The binder, an antibody Fv, covers a patch of a bacterial ubiquitin Mut7-C domain-containing protein where strands and neighboring loops expose aromatic and aliphatic side chains among polar and charged ones. All structures and changes in binding described here come from computation, not experiment.

Target sequence: MAKQTRIFLYGSLRPDIAQESMREYLQQNPLPLTDLLKRLPVRAERVQLVMVNHKAVPFDYAVCPGDRVALFPREYMIFADWKNFRS

Starting design: VH: EVQLVESGGGLVKPGGSLRLSCAASGFTFSSALMNWVRQAPGKGLEWVGRIETKSAGAPTDYAAPVKGRFTISRDDSKNTLYLQMNSLKSEDTAVYYCTTERYDYSTGETSHYWGQGTLVTVSS VL: QSVLTQPPSVSGAPGQRVTISCTGSSSDSGGFIGFYWYQQLPGTAPKLIIYGNNKRASGVPDRFSASKSGPSASLAITGLQAEDEADYYCQSIELGEGFTTVFGTGTKVTVL

The predicted pose of the binder on its target:
Amino acid sequence: MAKQTRIFLYGSLRPDIAQESMREYLQQNPLPLTDLLKRLPVRAERVQLVMVNHKAVPFDYAVCPGDRVALFPREYMIFADWKNFRS
Amino acid sequence: EVQLVESGGGLVKPGGSLRLSCAASGFTFSSALMNWVRQAPGKGLEWVGRIETKSAGAPTDYAAPVKGRFTISRDDSKNTLYLQMNSLKSEDTAVYYCTTERYDYSTGETSHYWGQGTLVTVSS
Amino acid sequence: QSVLTQPPSVSGAPGQRVTISCTGSSSDSGGFIGFYWYQQLPGTAPKLIIYGNNKRASGVPDRFSASKSGPSASLAITGLQAEDEADYYCQSIELGEGFTTVFGTGTKVTVL
């Protein structure tokens, strides 16, 4: 069932600091995070942490329709040890 | 060693302005997110705002009580963070700290650095 | 504006265990990500003691520990000592349309 997946871009991943950081994507089927990143105007190597529904996930995670996806850049040092945020 | 040294605090009347500075050393300032945090005498910690890196467009975020009155800026060539405070109120009386977070990839340790603080007193 | 609520004070005798709660209000963004704890001795800047929910900062004794459960966090001090008498603050980051830092209301720990 198609749902709006919300994608939040932070820091240097934002295309323009005047724009809202959130994008909507009408998603019909589960999609690997690696494939979702290819559809976004971001350089994947600049992404340090991805959170889905407020939990840190690995890059092979399957994003479901309606998920809340947050992408954080490498300059956010608070998230450098991102695995610690899974608990 | 990381050092953060605030300056520019003092006594000011309500409605006045002050500009605080934070001199940074011992890390790559241009790659760091910088925060201002304040503490009123005998009270708790209150986040004031943050400025991100210039490579990200130096976006800022502010706590509601100061939004529209305070402006954070940075000068990466001088390794200096600034807080411009306008339309000051008595409730802005506090010690103001600059802070930053660093991560050591070799040890896996996170460090939070704080300056010594600078006192701003808003009184008639 | 979201708030992290802590008890105003807790107390214990030397050798006892005390805990400090840190509870976030509901938000439209779905909550707080990651909790940090600071100790502030009188007349000094705050010192980080816990980062990433439960990791002790360098030099912090293992009698300090912390955990997170949903929108709530807890700091525990076991084997309470006189030098633990201080103010303690939790801190988190709230993700919504913005990226904001939130400090807890603060807790005074008294050693009896």

Residues are numbered sequentially along each chain, not by an antibody scheme. Binder residues are marked VH or VL, and unmarked residues belong to the target. At the start, VH meets the loop running from E75 to D81, along with G11, S12 and I17. VL shares that loop and extends over Y10, M51, F72 and N84.

Round 1 tests VH Y103->I in CDR-H3, where the tyrosine rests against A80 and D81. Predicted binding is much weaker, and the variant cannot be placed reliably on the target. A short, branched side chain may be a poor stand-in for the broad ring.

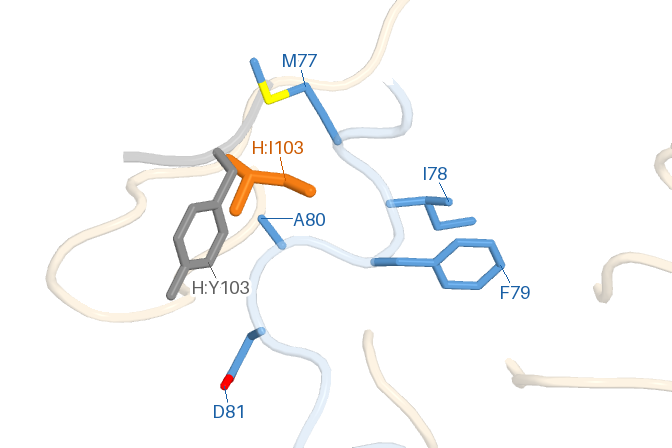
VH Y103->I overlaid on the earlier pose near M77 to D81, with the old side chain gray, the new one orange and target residues blue. The close-ups each come from a single predicted structure, whose polar contacts are dashed; the text goes by what most predictions agree on, which may be fewer bonds.

In round 2, VH P59->Y replaces a CDR-H2 proline that touches I17. The substitution is computed to be unfavorable. No dependable binding geometry emerges, so it is only a guess that proline's compactness or rigidity matters.

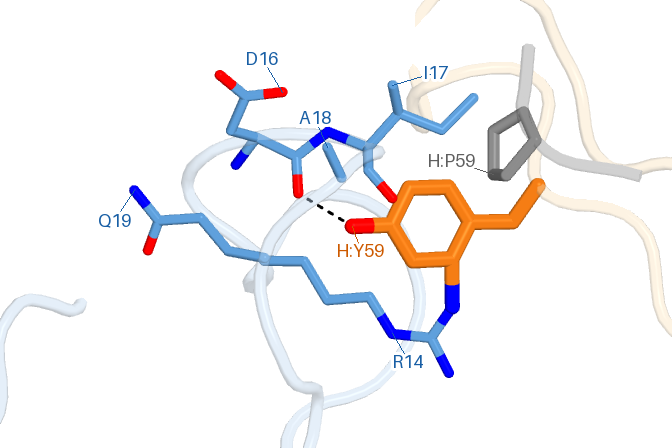
VH P59->Y beside R14 and the stretch from D16 to Q19.

Round 3 reverses a charge with VH E101->K, at a CDR-H3 glutamate lying against I78. The variant underperforms in silico, and its placement is uncertain. Since the glutamate has no salt bridge to the target, its value may lie in organizing its own loop.

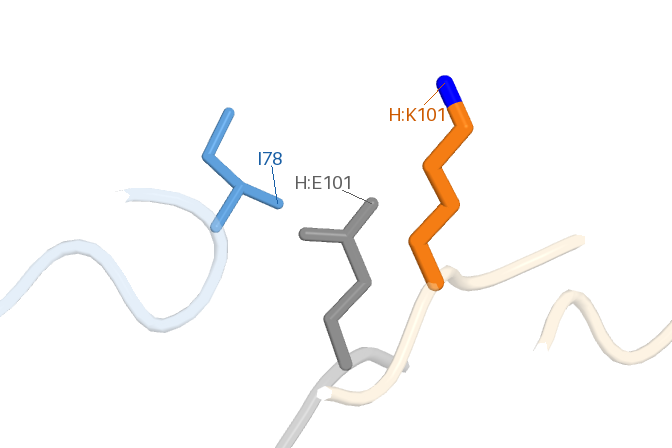
VH E101->K next to I78.

Round 4 brings VL G98->E to CDR-L3, where the glycine only grazes Y10. This is predicted to be severely damaging, and no trustworthy complex results. So slight an original contact does not explain the loss. The starting design remains the best design so far.

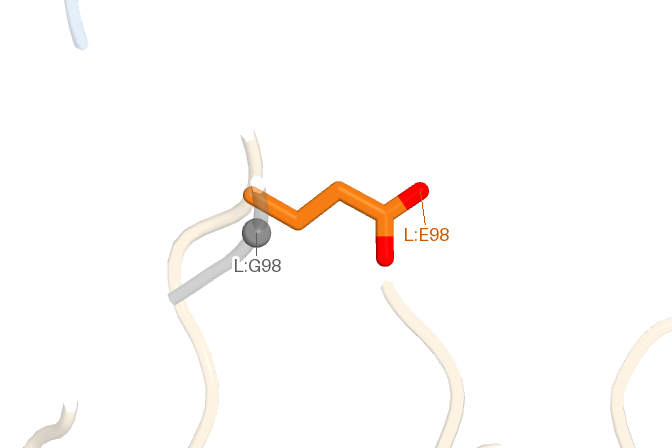
VL G98->E, with no target residue near enough to draw.

Round 5 tries VH T110->Y, at a CDR-H3 threonine with no lasting target contact. Predicted binding is much stronger, and the substitution is carried forward. The tyrosine reaches I78, while VH R102 gains contact with M77 and the VL G52 backbone loses its hydrogen bond to N84. The larger ring probably buries nonpolar surface that threonine cannot reach.

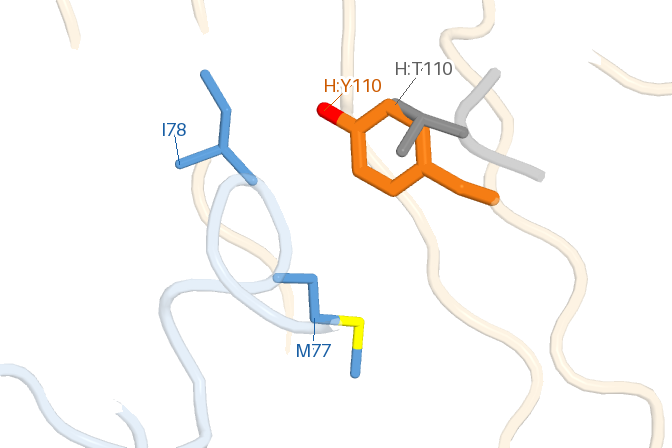
VH T110->Y with M77 and I78.

In round 6, VH L33->M alters a CDR-H1 leucine that sits against E75 and Y76. It underperforms the best design so far in silico. Methionine finds no stable contact, and VH T53 leaves E75, although the VL G96 backbone gains a hydrogen bond to R68. In this setting, the more flexible chain seems to settle less well than leucine.

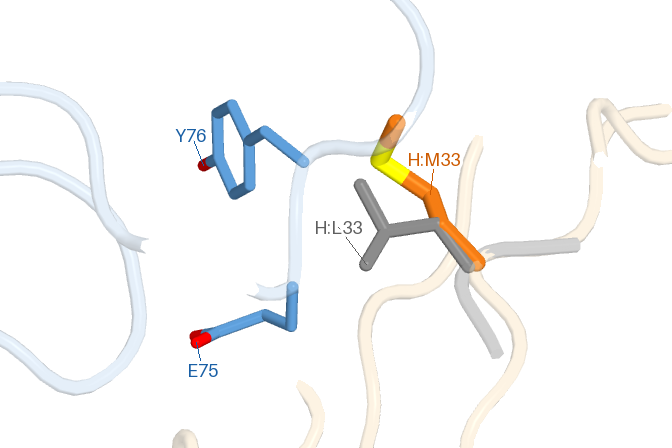
VH L33->M near E75 and Y76.

Round 7 returns to the glycine that brushes Y10, with VL G98->F. The substitution is predicted to be tolerated, without a gain, and is not kept. Phenylalanine leans on R14, while the VL S29 backbone loses a hydrogen bond to H54. Because a large ring fits, glutamate's earlier penalty more likely reflects charge than bulk.

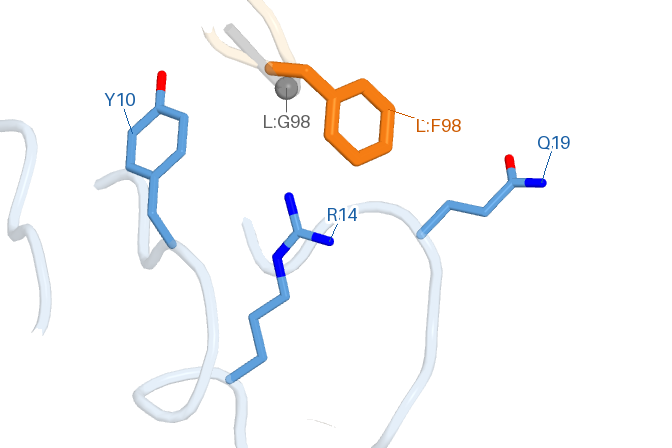
VL G98->F among Y10, R14 and Q19.

Round 8 makes VL F99->M, replacing a CDR-L3 ring that contacts Y76. Predicted binding is about the same, and phenylalanine stays. Methionine touches both Y76 and F79, which suggests that a sizable hydrophobic side chain suffices here, aromatic or not.

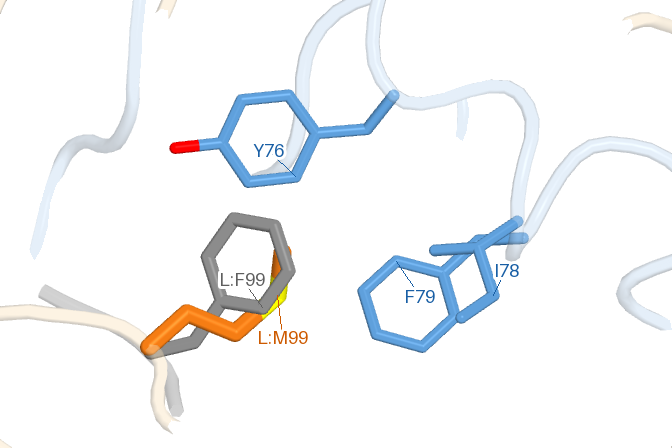
VL F99->M beside Y76, I78 and F79.

In round 9, VL L95->Y changes a CDR-L3 leucine lying on F72. The substitution is computed to be favorable and joins the best design so far. Tyrosine spreads across Y10, M51, H54, A70 and F72 and hydrogen-bonds to H54. VL I33 also gains contact with F72 and F85, while the VL S29 backbone gives up its bond to H54. A flat ring with a polar tip appears well matched to this largely nonpolar strand surface edged by histidine.

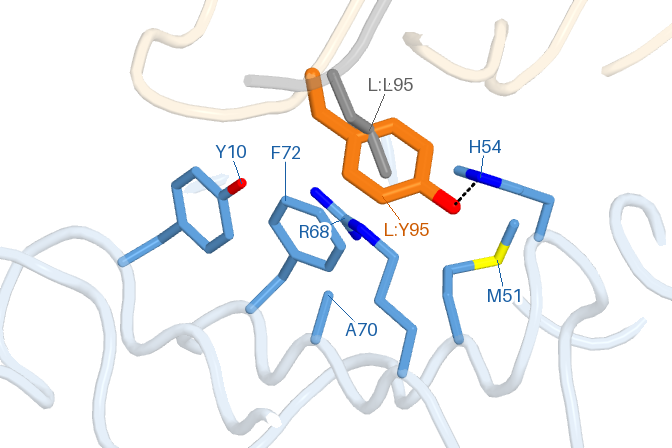
VL L95->Y with Y10, M51, H54, R68, A70 and F72.

Round 10 tests VL I93->F in the same loop, where isoleucine touches I78 and F79. The variant outperforms in silico and is adopted. Phenylalanine contacts only I78, and VL Y36 loses its packing and hydrogen bond there. Elsewhere, VH Y105 trades a hydrogen bond to Q48 for contact with A80, framework residue VL K68 bonds to the S87 backbone, and the VL Y95 backbone bonds to R68. The ring's own contacts do not explain the gain, which may come from a resettling of the wider interface.

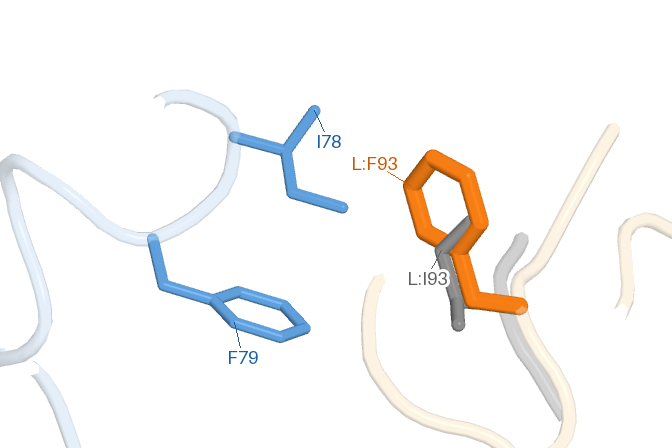
VL I93->F next to I78 and F79.

Round 11 applies VH L33->M to this updated design, in which the leucine still meets E75 and Y76. Predicted binding is essentially unchanged, and leucine is retained. This time methionine holds on to Y76, perhaps explaining the milder result. VH T53 again leaves E75, and VL hydrogen bonds shift around N84 and are lost at S87.

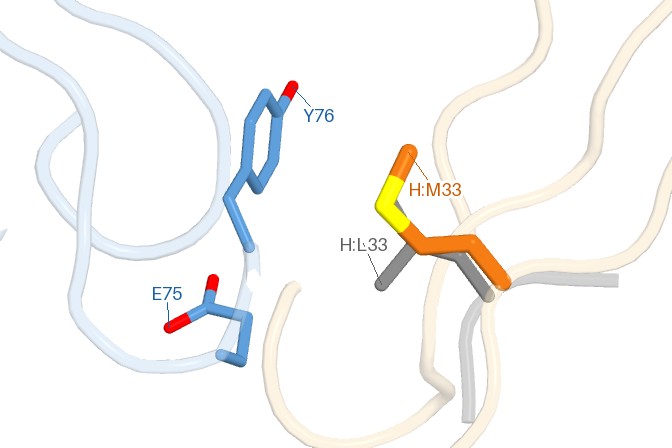
VH L33->M alongside E75 and Y76.

Round 12 repeats VL G98->E, with the glycine still skimming Y10. Predicted binding is weaker. Glutamate hardly reaches Y10 either, and contacts of VH T53 with E75 and VH A56 with G11 disappear. The adjacent VL E97 already lies near E20, so additional negative charge may be unwelcome.

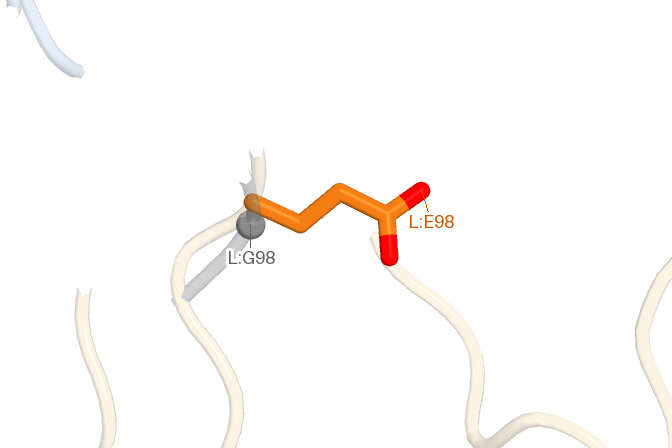
VL G98->E, shown without target residues because none is close enough.

In round 13, VL G31->H adds a side chain to CDR-L1 where glycine makes only glancing contact with H54. The substitution is computed to be neutral and is left out. Histidine packs against H54 and hydrogen-bonds to it, but VL S29 and VL Y95 lose their hold on R68. The gain and the losses plausibly cancel.

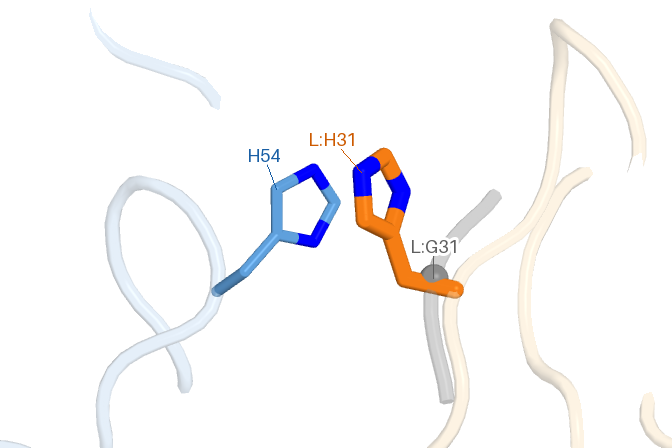
VL G31->H facing H54.

Round 14 introduces VL A57->P at a CDR-L2 alanine that has no persistent contact with the target. It is predicted to be tolerated but brings no benefit, so alanine remains. Proline does not engage the target either, which probably accounts for the indifference.

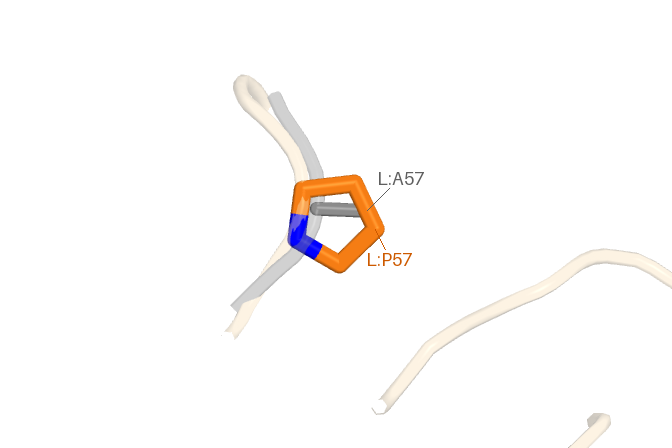
VL A57->P, with no target residue in drawing range.

Round 15 is a reversion, VL Y95->L, of the tyrosine that now covers Y10, M51, R68, A70 and F72 and hydrogen-bonds to H54 and, through its backbone, R68. It is computed to be unfavorable, and tyrosine stays. Leucine touches only H54 and F72 and forms neither bond, while VL I33 parts from F85. This supports the idea that the site rewards breadth combined with hydrogen bonding.

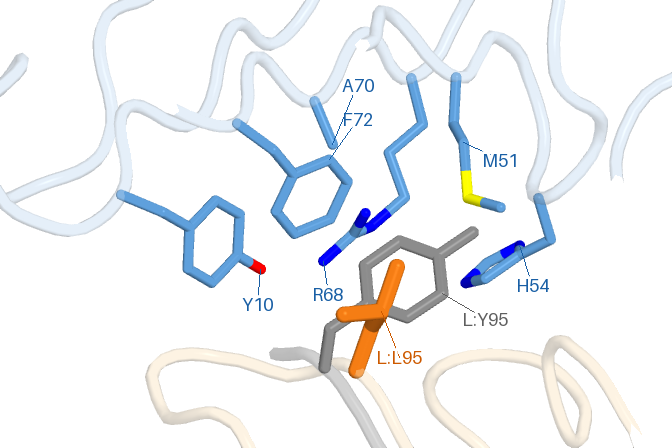
VL Y95->L amid Y10, M51, H54, R68, A70 and F72.

Round 16 tries VL F93->M, replacing the ring that rests on I78. The variant underperforms in silico. Methionine touches I78 and F79 and restores the contacts of VL Y36 with I78, much as with isoleucine, while the bonds from VL S29 to R68 and from VL K68 to S87 vanish. The rigid ring may position the surrounding interface better than either nonaromatic chain.

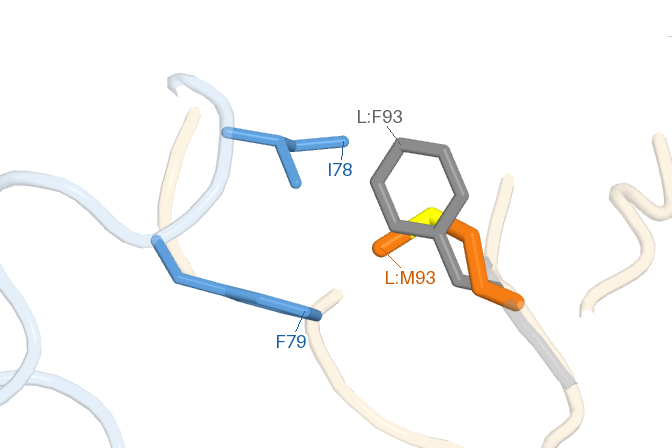
VL F93->M near I78 and F79.

The best design overall carries VH T110->Y + VL L95->Y + VL I93->F, and its predicted binding is much stronger than that of the start, with a confidently modelled interface.

Final design: VH: EVQLVESGGGLVKPGGSLRLSCAASGFTFSSALMNWVRQAPGKGLEWVGRIETKSAGAPTDYAAPVKGRFTISRDDSKNTLYLQMNSLKSEDTAVYYCTTERYDYSTGEYSHYWGQGTLVTVSS VL: QSVLTQPPSVSGAPGQRVTISCTGSSSDSGGFIGFYWYQQLPGTAPKLIIYGNNKRASGVPDRFSASKSGPSASLAITGLQAEDEADYYCQSFEYGEGFTTVFGTGTKVTVL

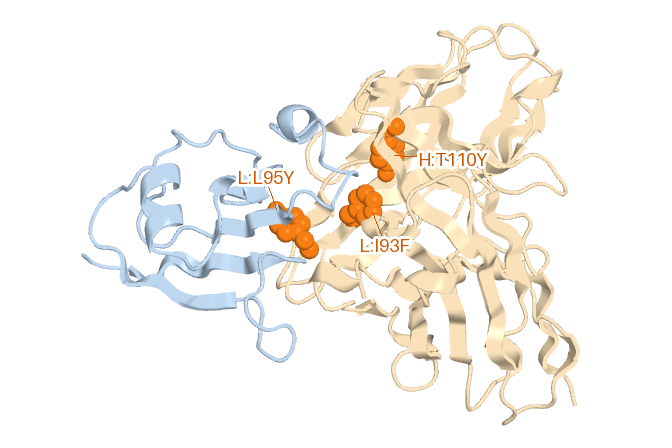
The whole final complex, with the target pale blue, the binder pale orange and the side chains that differ from the start as orange spheres.

Against this target, the predictions favor aromatic coverage of two areas. Around I78, they prefer tyrosine at VH 110 and phenylalanine at VL 93, with VH Y103 retained over M77 and A80. On the strand surface of Y10, M51, A70 and F72, they prefer tyrosine at VL 95, which can also hydrogen-bond to H54. Between these areas, VL 99 accepts a large hydrophobic residue, either phenylalanine or methionine. The hydrogen bond from VH E52 to Y76 and the salt bridge from VL K55 to D81 appear in both starting and final models, though neither is tested.

The predictions also favor keeping VH P59 and VH E101, and leucine at VH 33, where methionine is at best neutral. They argue against negative charge at VL 98 and against exchanging the rings at VH 103, VL 93 or VL 95 for aliphatic chains. New contacts at the rim, as from VL 31 or VL 98, bring no computed advantage where existing hydrogen bonds are lost in exchange.